# Variants of a nanobody against a forkhead-associated protein

The starting design was a 121-residue nanobody modelled against a forkhead-associated protein from Gammaproteobacteria. Its CDR3 paired backbone to backbone with strands from both ends of the target sequence, while CDR1, CDR2 and a few framework residues met the surrounding surface. Nothing here was measured: the structures and their effects on binding were all predicted by computation.

Target: MAYLRHLFNGETVTLYELGEAIKIGRHADSDIRIEDLTVSATHCRLAAQAGGWWLEDMQSTNGTLMNGERVTRVQLAPNDVFSVGTHAFEFLPQLPTEFDKTLKIKKSWIPGIYYTE

Starting design: QVQLQESGGGLVQPGGSLRLSCAASGFTLEYNNMYWVRQAPEKGLEWVSTIRGGSSYTYYADSVKGRFTVSRDNAKNTLYLQMNSLKPEDAAQYYCAKEPLVFSGGIIIYRGQGTQVTVSS

Numbering runs sequentially along each chain, not by an antibody scheme, and residues belong to the binder unless identified as the target's.

1. Swapping Y35→Q and R52→K seemed to hurt predicted binding. Y35 had rested against target I110, which glutamine only grazed. In CDR2, R52 had formed a salt bridge with target E35 and a hydrogen bond to the backbone of target I113. Lysine kept the charge but made neither, suggesting that arginine's forked head mattered.

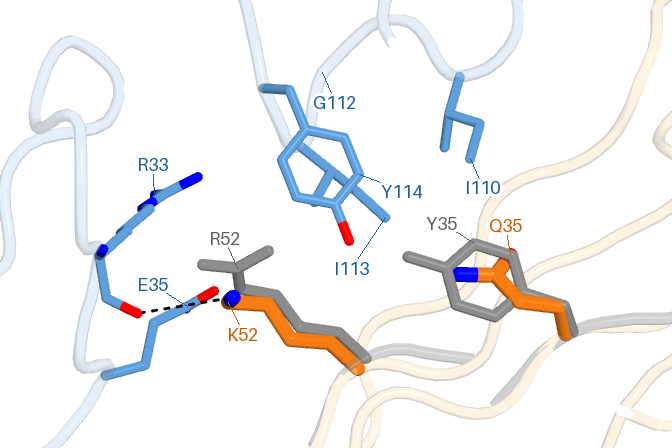
R52→K and Y35→Q, with old side chains gray, new ones orange, and target residues including E35, I110 and I113 blue. Throughout, dashed lines are the polar contacts of just the one model drawn; the description keeps to bonds found in a majority of the models.

2. Grafting E99→T and L101→H onto the starting design greatly loosened its predicted grip. In CDR3, E99 had hydrogen-bonded to target T14 and Y114, while L101 nestled among target Y3, L15 and L95. The variant had no reliable pose. Polar histidine probably suited that greasy patch poorly, though either swap could have been responsible.

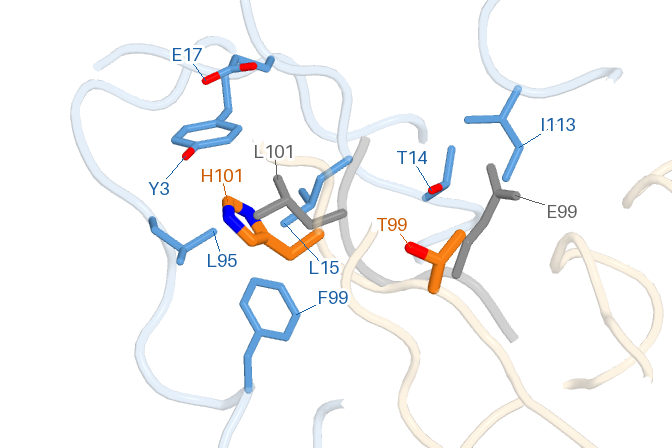
E99→T and L101→H beside target Y3, T14, L15 and L95.

3. With E99→R and I109→L, computed binding strength shrank sharply. I109 had lain against target L103 and I105, and leucine preserved its hydrophobic character. Reversing the charge beside target Y114 was the likelier culprit, but the complex was too uncertain to tell.

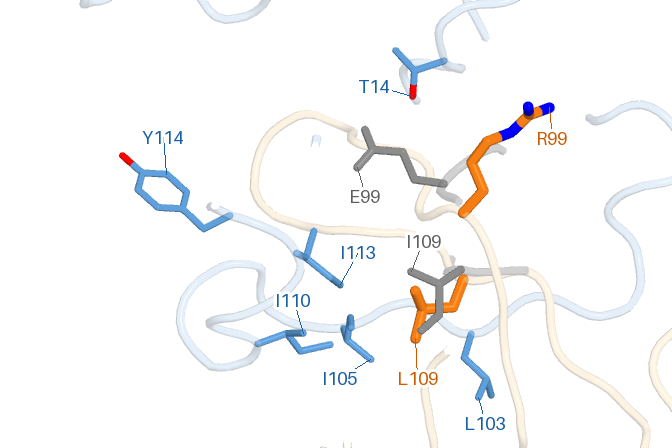
E99→R and I109→L near target T14, L103, I105 and Y114.

4. The variant with T50→K and R52→W showed much poorer predicted binding. Both original CDR2 residues had touched target I113. Lysine found no steady partner, and tryptophan leaned on target E35 without a salt bridge. The binder shifted, gaining some CDR3 contacts but pulling framework L45 and W47 off target L103 and W109, respectively.

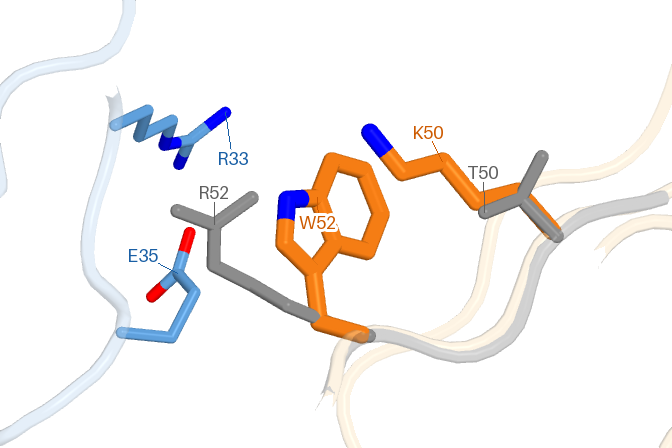
T50→K and R52→W with target R33 and E35, the old binder overlaid on the new pose.

5. The swaps G54→S and E99→L appeared to damage modelled binding badly. G54 had only brushed target E35, whereas E99 offered target Y114 a side-chain hydrogen bond that leucine cannot make. That loss was a plausible cause, although no dependable pose emerged.

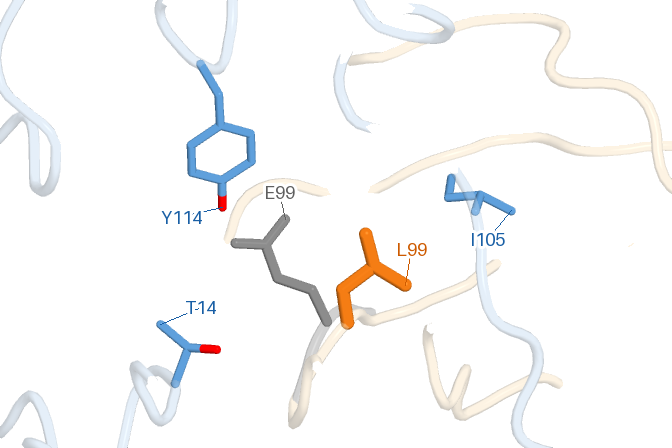
E99→L, laid onto the earlier pose, with target T14, I105 and Y114.

6. Introducing F27→Y and F103→K weakened the expected grip severely. F27 had scarcely reached target E11, but the F103 ring in CDR3 lay against target E17 and K104. The variant could not be placed confidently; perhaps lysine lacked the ring's broad surface or was repelled by target K104.

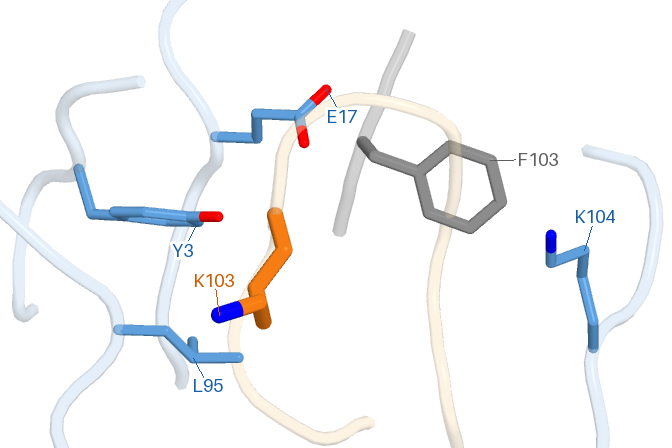
F103→K, laid onto the earlier pose, with target Y3, E17, L95 and K104.

7. For Y31→P with Y59→E, predicted binding strength fell steeply. In CDR1, Y31 had covered target F8, N9 and E11, hydrogen-bonding to the asparagine. In CDR2, Y59 had lain over target G112 and I113. Losing both rings probably removed support at two places, and the pose became uncertain.

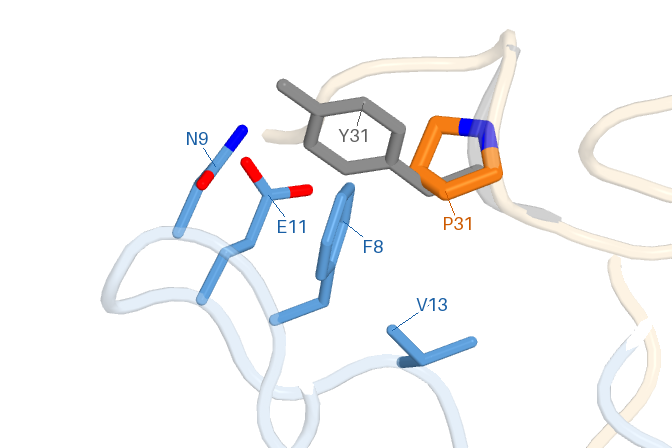
Y31→P, laid onto the earlier pose, with target F8, N9 and E11.

8. The variant with I107→L and Y110→M showed better predicted binding and became the best design so far. L107 kept the backbone pairing with target I105 and added contact with target K107. Y110 had lain along target D100, K101 and T102, whereas methionine reached target F99, a natural partner for a flexible, nonpolar side chain. Either CDR3 swap could have supplied the gain.

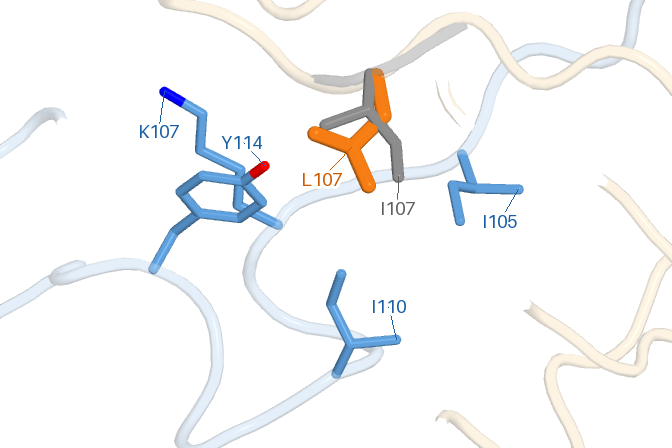
I107→L among target I105, K107, I110 and Y114.

9. Together, I109→L and M110→Y seemed to matter little for predicted binding and were not kept. L109 preserved the backbone pairing with target L103 but packed only against target I105. Tyrosine left target F99 for target D100 and K101. The swaps may each have been neutral, or may have cancelled.

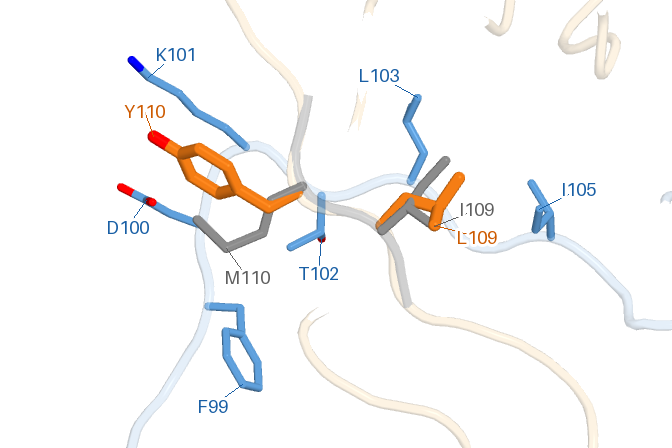
I109→L and M110→Y beside target F99, D100, K101, L103 and I105.

10. Grafting Y31→S and G106→E onto the best design so far greatly loosened its modelled grip. Serine was presumably too small to cover target F8, N9 and E11. G106 had merely skimmed target I105 through K107, but its flexibility may have helped CDR3 turn. No trustworthy pose distinguished these explanations.

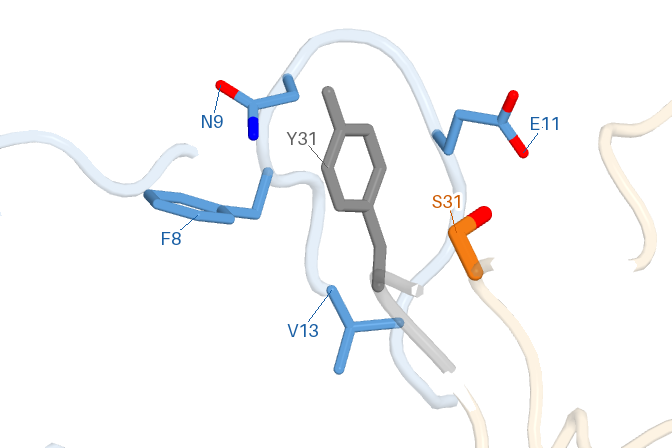
Y31→S beside target F8, N9, E11 and V13.

11. With F103→M and L107→F, expected binding strength dropped heavily. One swap removed the ring beside target E17 and K104. The other added a ring where leucine had fitted among target I105, K107, I110 and Y114. Crowding was possible, but the pose was unresolved.

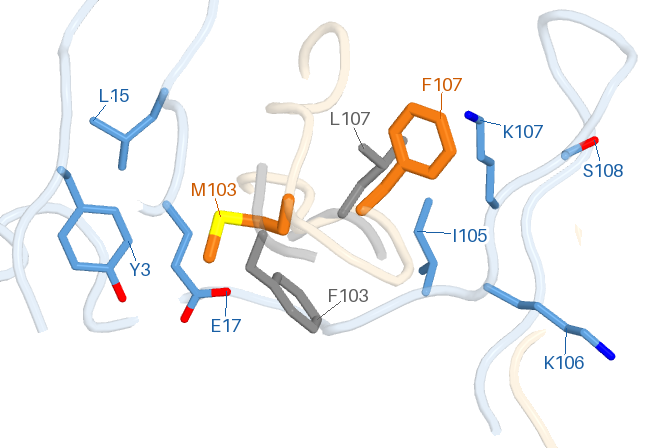
F103→M and L107→F near target E17, I105 and K107.

12. The variant with L107→I and I109→L showed stronger computed binding and became the best design so far, retaining M110. Both positions kept their backbone bonds to target I105 and L103. Position 107 lost contact with target I110, which Y59 picked up, and position 109 stopped packing against target L103. These contacts did not readily explain the gain.

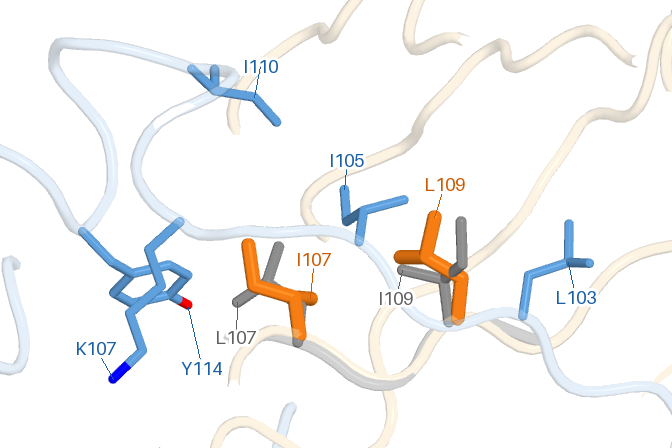
L107→I and I109→L among target L103, I105, I110 and Y114.

13. Swapping Y31→R and E99→Q seemed to hurt predicted binding greatly. Arginine still touched target F8 but let go of target N9 and E11. Glutamine kept the backbone hydrogen bond to target T14 yet lost target Y114, hinting that the tyrosine preferred a charged acceptor.

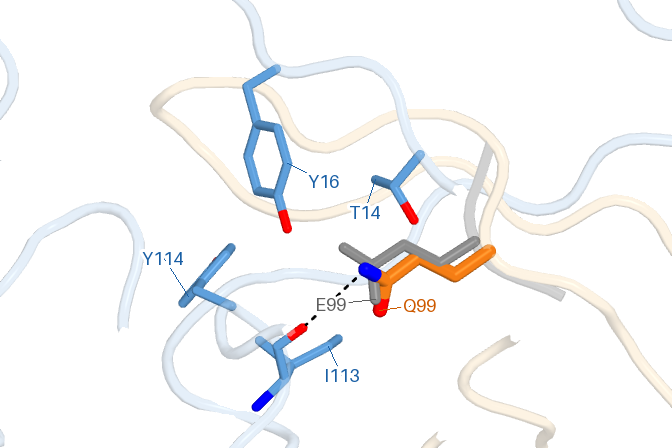
E99→Q near target T14, Y16, I113 and Y114.

14. Adding Y31→F and F103→L to the best design so far loosened its predicted grip. Phenylalanine covered the same target residues as Y31 but, lacking the hydroxyl, lost the hydrogen bond to target N9. Leucine held target E17 and released target K104. Either loss may have contributed.

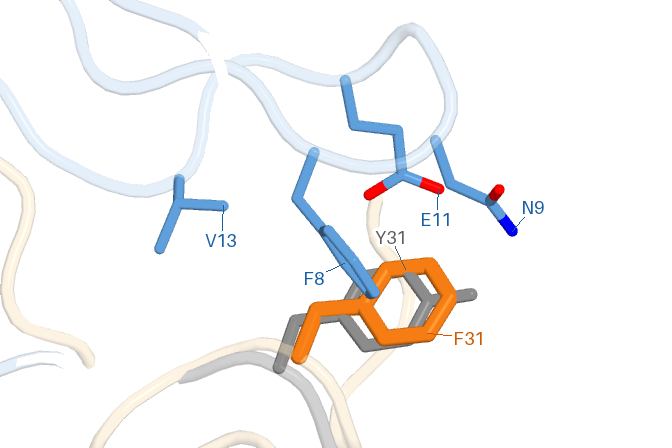
Y31→F beside target F8, N9, E11 and V13.

15. For T28→D with Y31→F, modelled binding strength shrank drastically. T28 had hydrogen-bonded to target E11 through both backbone and side chain. No convincing pose survived, although one had with F31 in the previous step, so repulsion between aspartate and target E11 was a reasonable suspect.

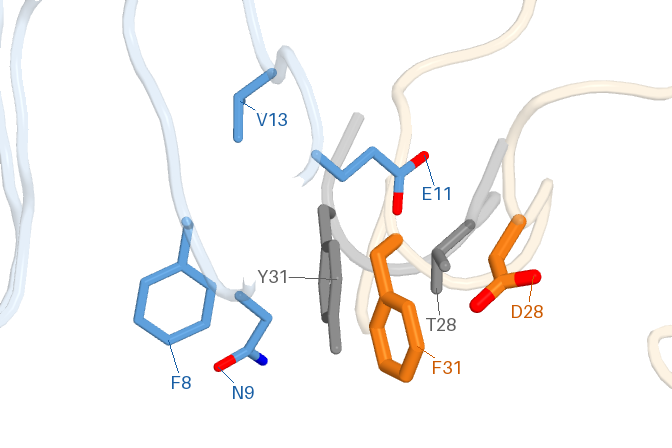
T28→D and Y31→F with target F8, N9 and E11.

16. The variant with R52→N and I108→S showed far poorer predicted binding. Asparagine lost the salt bridge to target E35 and the hydrogen bond to the backbone of target G112. Serine gave up the packing that I108 had made against target T102 and K104. Both replacements were probably too short.

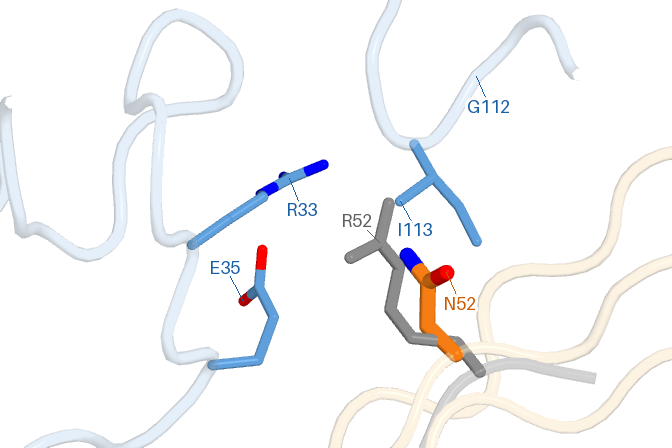
R52→N near target R33, E35, G112 and I113.

17. The pair Y35→L and P100→L appeared to leave computed binding about the same and was not carried forward. L35 only grazed target I105 and I110, where tyrosine had packed. L100 preserved proline's backbone bond to target L15 and its contact with target F99. New framework contacts with target L103, W109 and P111 may have offset the losses.

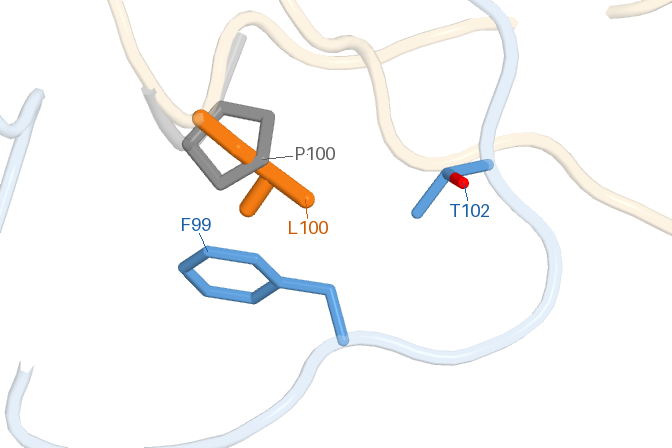
P100→L beside target F99 and T102.

18. Grafting N32→L and Y57→S onto the best design so far sharply weakened its expected grip. Leucine gained packing against target V13, but K98 lost its hydrogen bond to that residue's backbone. Serine hardly reached target E35, where the Y57 ring had rested. The losses apparently outweighed the new packing.

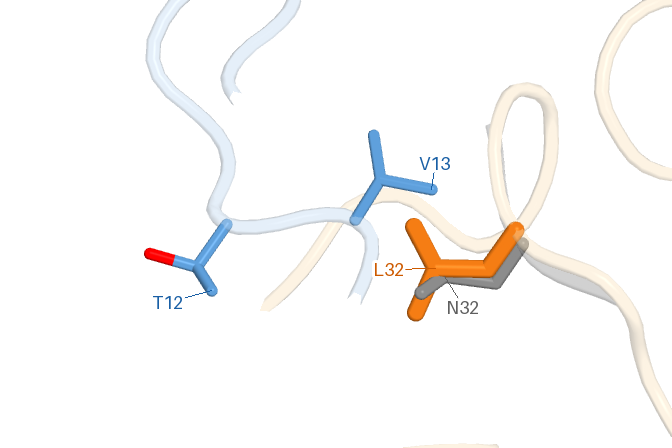
N32→L beside target T12 and V13.

The best design overall came from step 12. It differed from the start only by I109→L and Y110→M, yet its predicted binding was far better, with a confidently modelled interface.

Final design: QVQLQESGGGLVQPGGSLRLSCAASGFTLEYNNMYWVRQAPEKGLEWVSTIRGGSSYTYYADSVKGRFTVSRDNAKNTLYLQMNSLKPEDAAQYYCAKEPLVFSGGIILMRGQGTQVTVSS

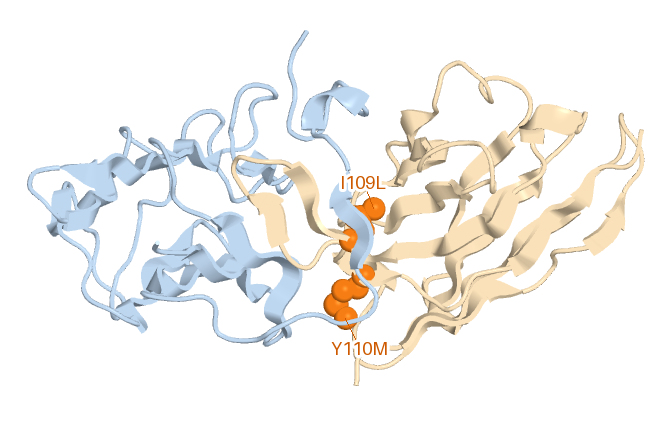
The final complex, with the target pale blue, the binder pale orange and side chains that differ from the start as orange spheres.

The predictions favored a CDR3 paired with two target strands: binder positions 100 and 102 with target L15 and E17, and positions 107 and 109, followed by framework R111, with target I105, L103 and K101. Aliphatic side chains suited positions 107 to 109, and the best combination placed L109 against target I105 and M110 against target F99, though neither swap was tested alone.

Around that core, the models favored glutamate at 99 for target Y114, leucine at 101 for the hydrophobic patch, and phenylalanine at 103. On the flanks they preferred the hydroxyl-bearing T28 and Y31 for target E11 and N9, and R52 and the Y57 ring for target E35. Positions 35 and 100 tolerated leucine together. Because swaps came in pairs, each preference remained an inference, but the predictions argued against replacing E99, Y31, R52 or F103 even with close relatives, putting an acid beside target E11, or trimming large contact residues to serine.